How does a small protein grip a surface made largely of charged side chains and exposed backbone? Polar groups give up water on binding and need well-placed partners in return, while nonpolar groups need a close fit. That is the problem posed by this site on a DUF2188 domain-containing protein from Halobacteria, where strands, loops and helices all contribute.

Target sequence: MSEEIRCWLVEREYDDKGLVTLTYATPDGESVYRRELAASAASGVTAAKELTPDKLEGVADEETRDRYATEADRTASNYDPDEPI

Starting minibinder: QGLRFRFPFNQGNLEEIKRALRVFAEQIFRLREEGGEESRAAELRNRLVFVLIFRSVKEEERKSVFDEITKDFSDEQKELLRKALA

This is the structural model for those sequences.
Amino acid sequence: MSEEIRCWLVEREYDDKGLVTLTYATPDGESVYRRELAASAASGVTAAKELTPDKLEGVADEETRDRYATEADRTASNYDPDEPI
Amino acid sequence: QGLRFRFPFNQGNLEEIKRALRVFAEQIFRLREEGGEESRAAELRNRLVFVLIFRSVKEEERKSVFDEITKDFSDEQKELLRKALA
Repeated sequence: MSEEIRCWLVEREYDDKGLVTLTYATPDGESVYRRELAASAASGVTAAKELTPDKLEGVADEETRDRYATEADRTASNYDPDEPI
Repeated sequence: QGLRFRFPFNQGNLEEIKRALRVFAEQIFRLREEGGEESRAAELRNRLVFVLIFRSVKEEERKSVFDEITKDFSDEQKELLRKALA
């Protein structure tokens, strides 16, 4: 059983088909989980998710890893992990 | 490919948010004008996205953002957006 890692919301993407994509990153910005939701279902998402490594994908771009690490730190500083956003 | 807008969760890039809000508002207006079942469904989806983006703006900045993005819209267009945000 894989150990869970706390991941923090770092990015939202909106499109004209009514979809919202949420990106959660590990604190070091090295890995992400992306979840696509209908905009009607986007209420009630929380600032953090506990995820096993098998659900995470690596971030290849160094600039992006740095940006996600910075955003994850900001989210962790501003929100409780179960806080609705 | 359709329109996509990506925002850092914590960073306020207000100019990019305003640009996205204007684009979605104009899509709402065009789809409403087209009419028909398919365009009406697309309008509702774009309206919901508009609301989500708008509510990502800090409460104290919302009036200023609304006034700025709608300054060249007709009174009818402004009212449509106000109802969506109510």

All structures and binding effects here are computed, and none was measured in an experiment.

The binder pairs its strand 1 with the target's V10 to Y14, while its helices 1 and 2 lie against the target's D16 loop and the patch around Y14 and A39. Each step edits the incumbent, the best binder so far, and is compared with it.

Step 1. What does F24L do in binder helix 1, where the ring rests against the target's D15 and D16?

Prediction: Binding is weaker, and the incumbent stays. Leucine only grazes target D16 and loses D15, probably because it covers less of the loop than a flat ring.

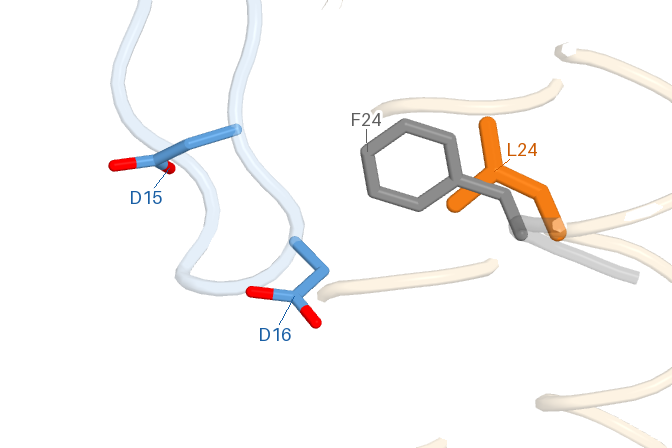
F24L beside target D15 and D16, with the old side chain gray, the new one orange and target residues blue. These views use one predicted model apiece and draw its polar contacts as dashes; the text follows the consensus of the predictions, so the two can differ.

Step 2. How does V49I fare in helix 2, where valine touches the target's Y14 and G18?

Prediction: The edit is beneficial and is carried forward. Isoleucine keeps both neighbors and also reaches target A39. Its extra carbon likely fills spare room while preserving valine's branching near the backbone.

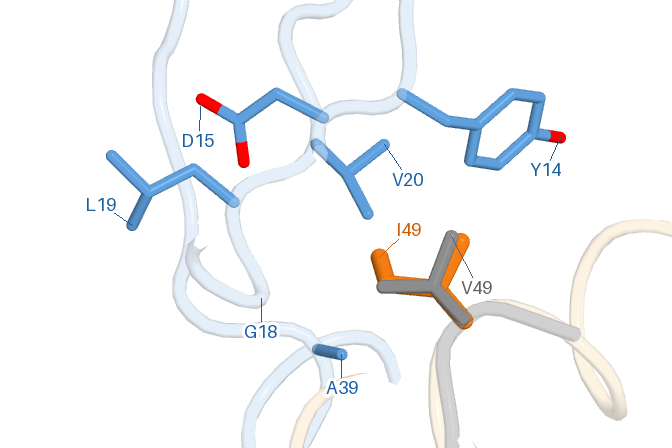
V49I among target Y14, G18 and A39.

Step 3. What about R6Y with F9S? Binder R6 forms salt bridges with target E11 and E13. Binder F9 lies among target L9, V10, R12, T75, Y79 and I85, and pairs its backbone with V10.

Prediction: The pair is deleterious and is dropped. Tyrosine touches target E13 without a salt bridge. Serine touches V10 and hydrogen-bonds to T75, but the backbone pairing goes, as do some hydrogen bonds from binder N10. Lost charge or lost nonpolar contact could each be responsible.

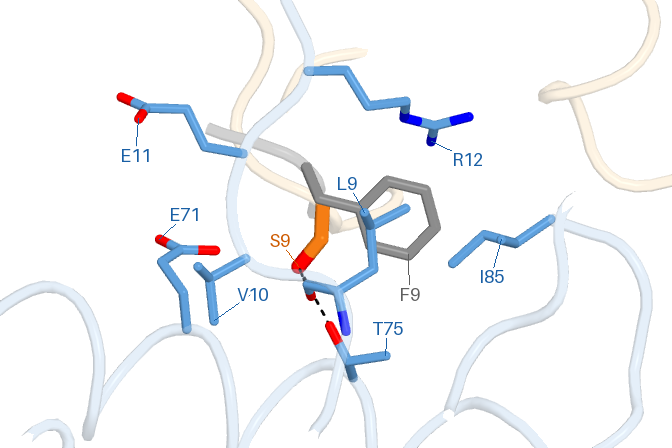
F9S near target L9, V10, T75 and I85.

Step 4. Does Q27R matter, given that this helix 1 glutamine only brushes the target's D16?

Prediction: It is neutral and is not kept. Arginine does form a salt bridge with target D16, but the cost of shedding water and fixing a flexible side chain may cancel the gain.

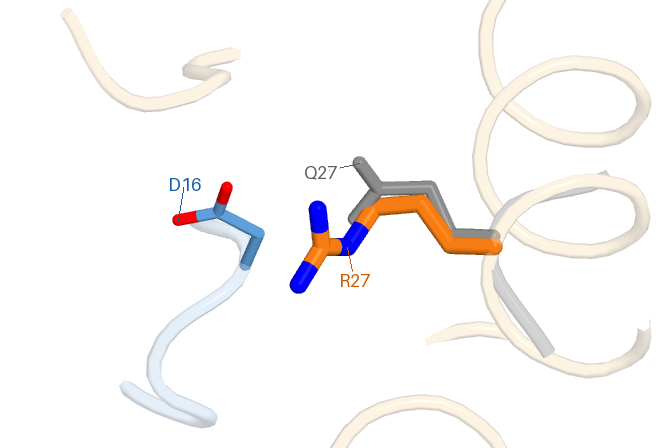
Q27R beside target D16.

Step 5. What follows from F5Y, L48G, I49A and I53M together? Binder F5 pairs its backbone with target Y14. In helix 2, L48 touches target S40, I49 touches Y14, G18 and A39, and I53 touches Y14.

Prediction: Binding weakens, so the set is discarded. Binder Y5 and M53 retain the old contacts, but G48 and A49 hardly reach the target. Thinning this helix face is the likeliest cause, and glycine may also destabilize the helix.

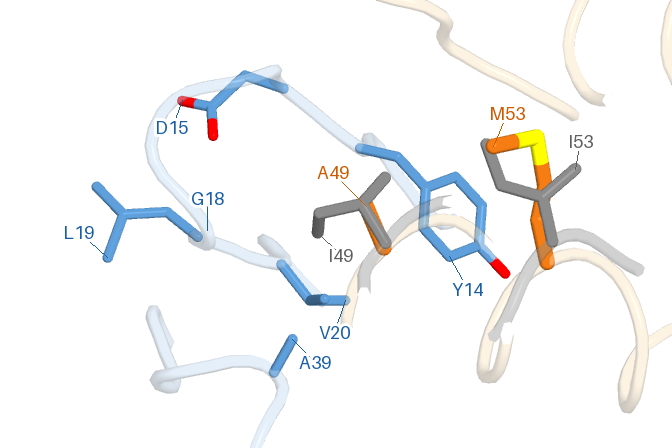
I49A and I53M near target Y14, G18 and A39.

Step 6. How do R6K and L52F compare with an arginine that bridges to target E11 and E13 and a leucine that meets A39 and A42?

Prediction: Binding is much weaker, and neither is kept. Lysine touches both glutamates but forms no salt bridge, so positive charge alone may not replace arginine's reach and broad tip. Phenylalanine trades target A39 for Y14 and V20 and may fit poorly.

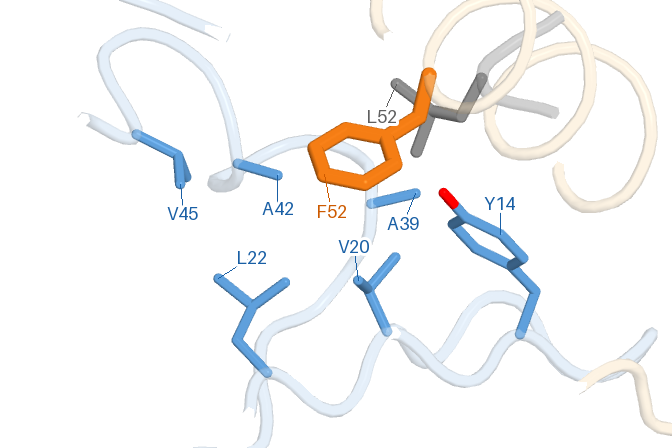
L52F among target Y14, V20, A39 and A42.

Step 7. What happens with L48Y and I49L, where the old leucine touches target S40 and the isoleucine touches Y14, G18 and A39?

Prediction: The pair is strongly deleterious and is rejected. Binder Y48 adds target A39 and L49 adds D16. Elsewhere, however, binder R6 loses its bridge to E11, R45 leaves K17, and N46 loses its hydrogen bond to the D16 backbone. The new shapes may nudge the binder out of position.

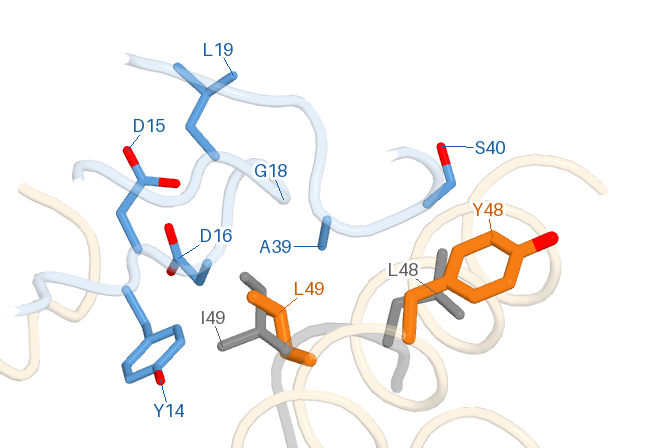
I49L and L48Y near target Y14, D16, A39 and S40.

Step 8. What does F9P do to the loop residue that pairs with target V10 and reaches from L9 to Y79 and I85?

Prediction: The effect is neutral, and the incumbent stands. Proline touches target L9, V10, E71 and I85, but lacks the backbone NH for pairing with V10. The large ring seems dispensable, perhaps because proline supplies compact nonpolar contact and stiffens the loop.

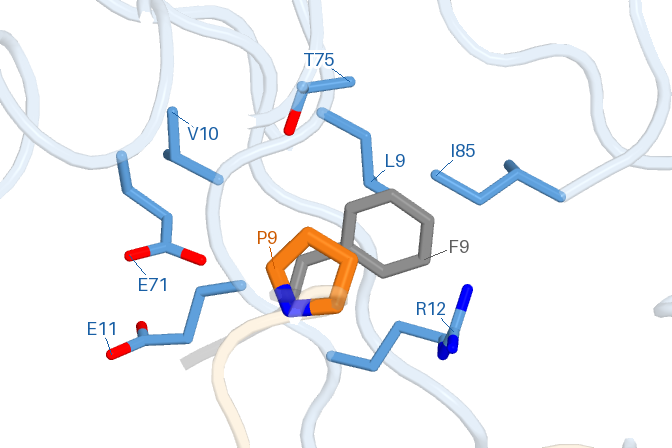
F9P near target L9, V10, E71 and I85.

Step 9. What about R6V and R45W, replacing the arginine bridged to target E11 and E13 and the one lying against K17 and G18?

Prediction: Binding is far weaker, so both arginines stay. The new side chains touch the same residues, but valine cannot form salt bridges. That is a plausible cause, although tryptophan's bulk may contribute.

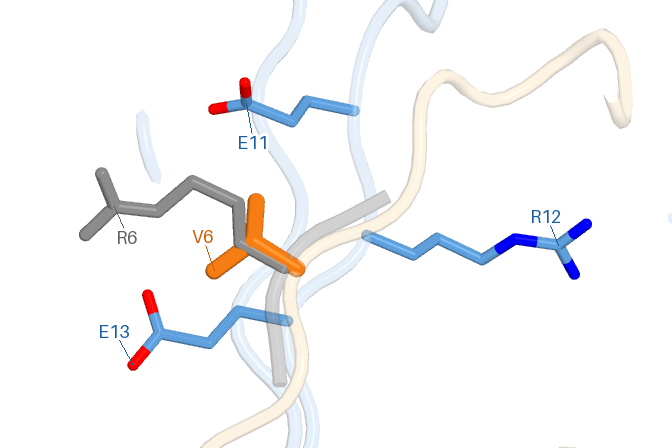
R6V beside target E11, R12 and E13.

Step 10. How do G2R, P8Q, F9V and Q27K fare together? Binder G2 and Q27 just skim target D16, P8 touches E71, and F9 occupies the patch around L9, V10 and I85.

Prediction: Binding is stronger, and all four are carried forward. Binder R2 meets target D15 and K17, Q8 adds R67, and K27 bridges to D16. Binder V9 touches L9, V10, E11 and I85 while keeping the backbone pairing. Positive charge plausibly suits the acidic loop, and valine suits an extended backbone, but no single edit can take the credit.

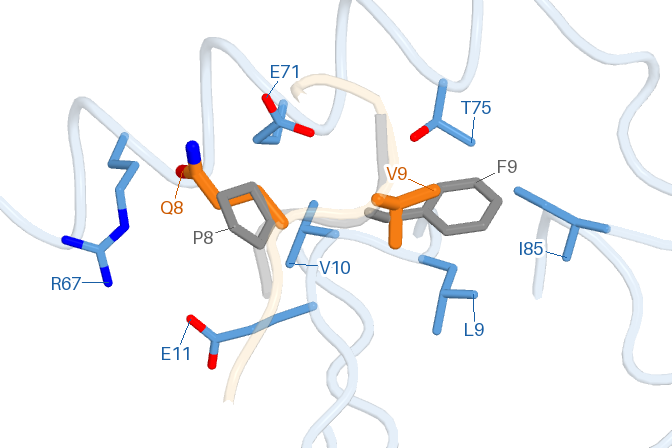
F9V and P8Q near target V10, R67, E71 and I85.

Step 11. What comes of R2H, F7I, V9F and F24S? Binder R2 touches target D15 and K17, F7 pairs with R12 and touches Y14, V9 pairs with V10, and F24 covers D15 and D16.

Prediction: The set is strongly deleterious and is dropped. The complex has no reliable modelled arrangement, so contacts cannot explain the result. Removing the ring at binder position 24 is one suspect, given step 1.

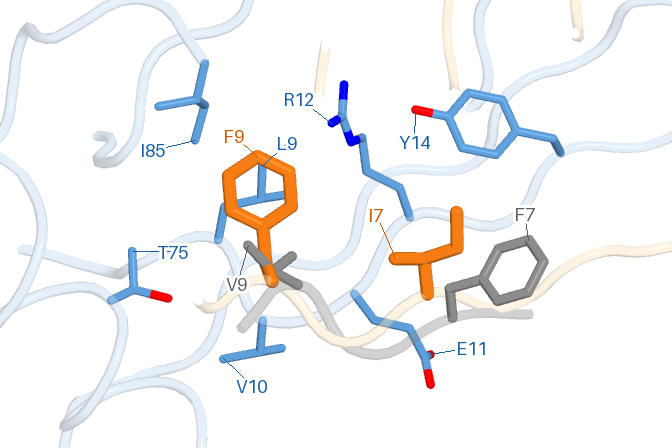
V9F and F7I with target V10, R12 and Y14.

Step 12. What do R45D and I49L do, where arginine touches target K17 and G18 and isoleucine touches Y14, G18 and A39?

Prediction: Binding weakens, and the incumbent remains. Aspartate keeps only target G18, leucine again adds D16, and binder N46 loses its packing against D16. Negative charge may be unwelcome near the acidic loop. I49L has also now appeared in two unfavorable pairs, though never alone.

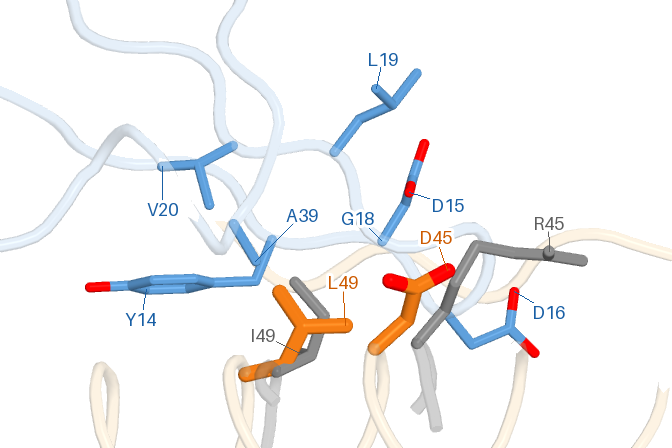
I49L and R45D near target Y14, D16, G18 and A39.

Step 13. How do R2K and V9I fare, where arginine meets target D15 and K17 and valine meets L9, V10, E11 and I85?

Prediction: These conservative edits are deleterious and are not kept. Lysine loses target D15 and only skims the loop. Isoleucine keeps the backbone pairing but exchanges I85 for R12. Either shift could account for the loss.

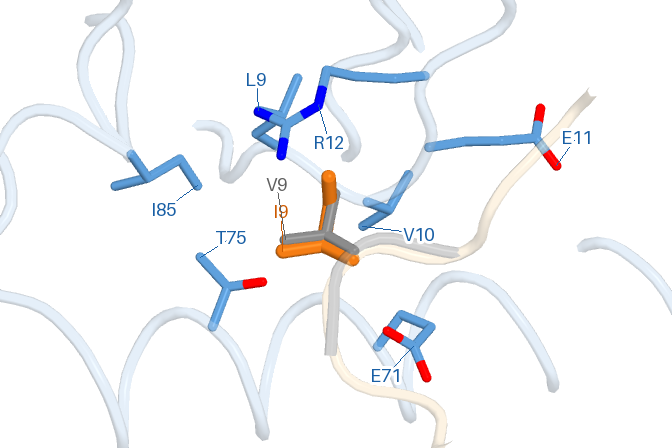
V9I near target V10, R12 and I85.

Step 14. What about F24Y and L48F, at positions touching target D15 and D16, and S40, respectively?

Prediction: Binding is weaker, so both are discarded. Tyrosine adds a hydrogen bond to the target's D15 backbone and phenylalanine adds A39, but binder N46 loses its packing against D16. As in step 7, added bulk may disturb existing contacts.

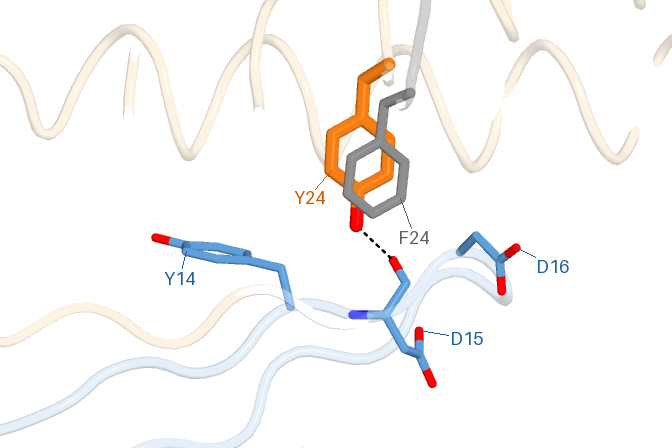
F24Y beside target Y14, D15 and D16.

Step 15. What happens with F7L and S56R? Binder F7 pairs its backbone with target R12 and touches Y14, while S56 in helix 2 has no lasting target contact.

Prediction: The pair is beneficial and becomes the incumbent. Leucine keeps the pairing but leaves target Y14, which binder F5 now touches. Binder R45 gains a hydrogen bond to the K17 backbone, while some contacts elsewhere lapse. Binder R56 lies against target R12 despite their like charges. Repacking may help, but the contacts do not clearly explain the gain.

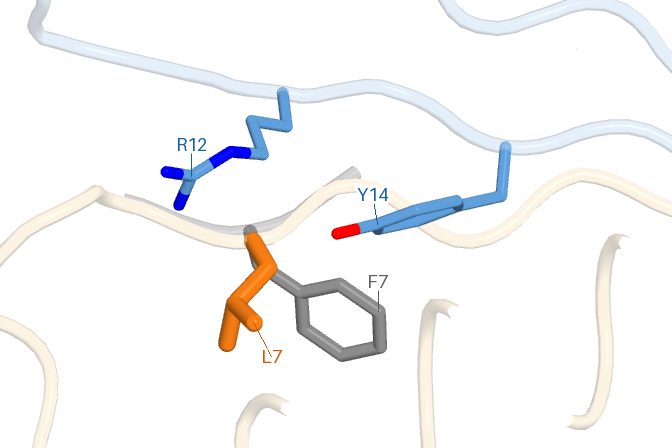
F7L near target R12 and Y14.

Step 16. What does N46P do in helix 2, where asparagine touches target D16 and hydrogen-bonds to its backbone?

Prediction: Binding is much weaker, and the edit is rejected. Proline makes no steady contact, and the binder's F5 contact with target Y14 and Q8 hydrogen bond to R67 disappear. Proline cannot donate asparagine's hydrogen bond and probably distorts the helix too.

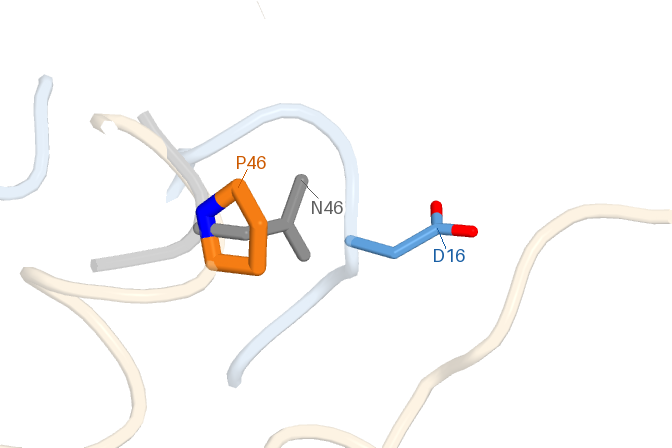
N46P beside target D16.

The best design is the incumbent from step 15, carrying G2R, F7L, P8Q, F9V, Q27K, V49I and S56R. Its predicted binding is far stronger than the starting design's, and its interface is modelled with confidence.

Final minibinder: QRLRFRLQVNQGNLEEIKRALRVFAEKIFRLREEGGEESRAAELRNRLIFVLIFRRVKEEERKSVFDEITKDFSDEQKELLRKALA

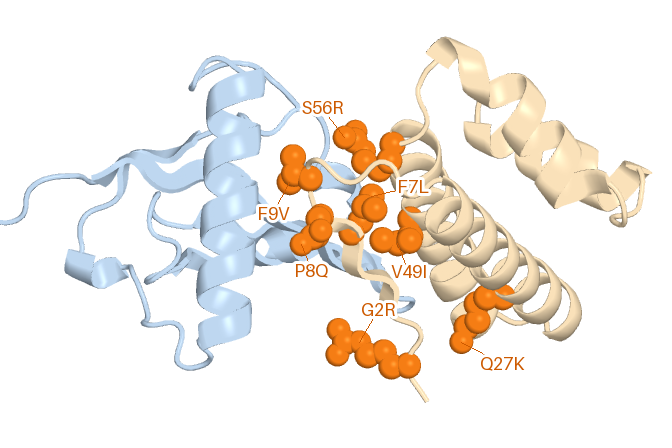
The final complex, with the target pale blue, the binder pale orange and side chains that differ from the start as orange spheres.

What does this target want? The predictions favor an extended binder segment whose positions 3, 5, 7 and 9 pair with the backbone of target D16, Y14, R12 and V10. They favor arginine at binder position 6, facing E11 and E13, although it was only ever replaced alongside other edits. Position 9 accepts a compact nonpolar residue. Beside it, binder Q8 hydrogen-bonds to target R67, and N10, never edited, to E71, T75 and N78.

At the target's acidic loop, the predictions favor binder F24 and N46, with positive R2, K27 and R45 nearby. Against target Y14 and A39, they favor closely fitting aliphatic residues: I49, supported by a single edit, with L52 and I53.

They argue against proline at binder position 46 and leucine at 24, and less directly against aromatics at 48 or 52, a thinned helix 2 face and negative charge at 45. An added salt bridge or hydrogen bond does not guarantee stronger predicted binding, especially when existing contacts are lost.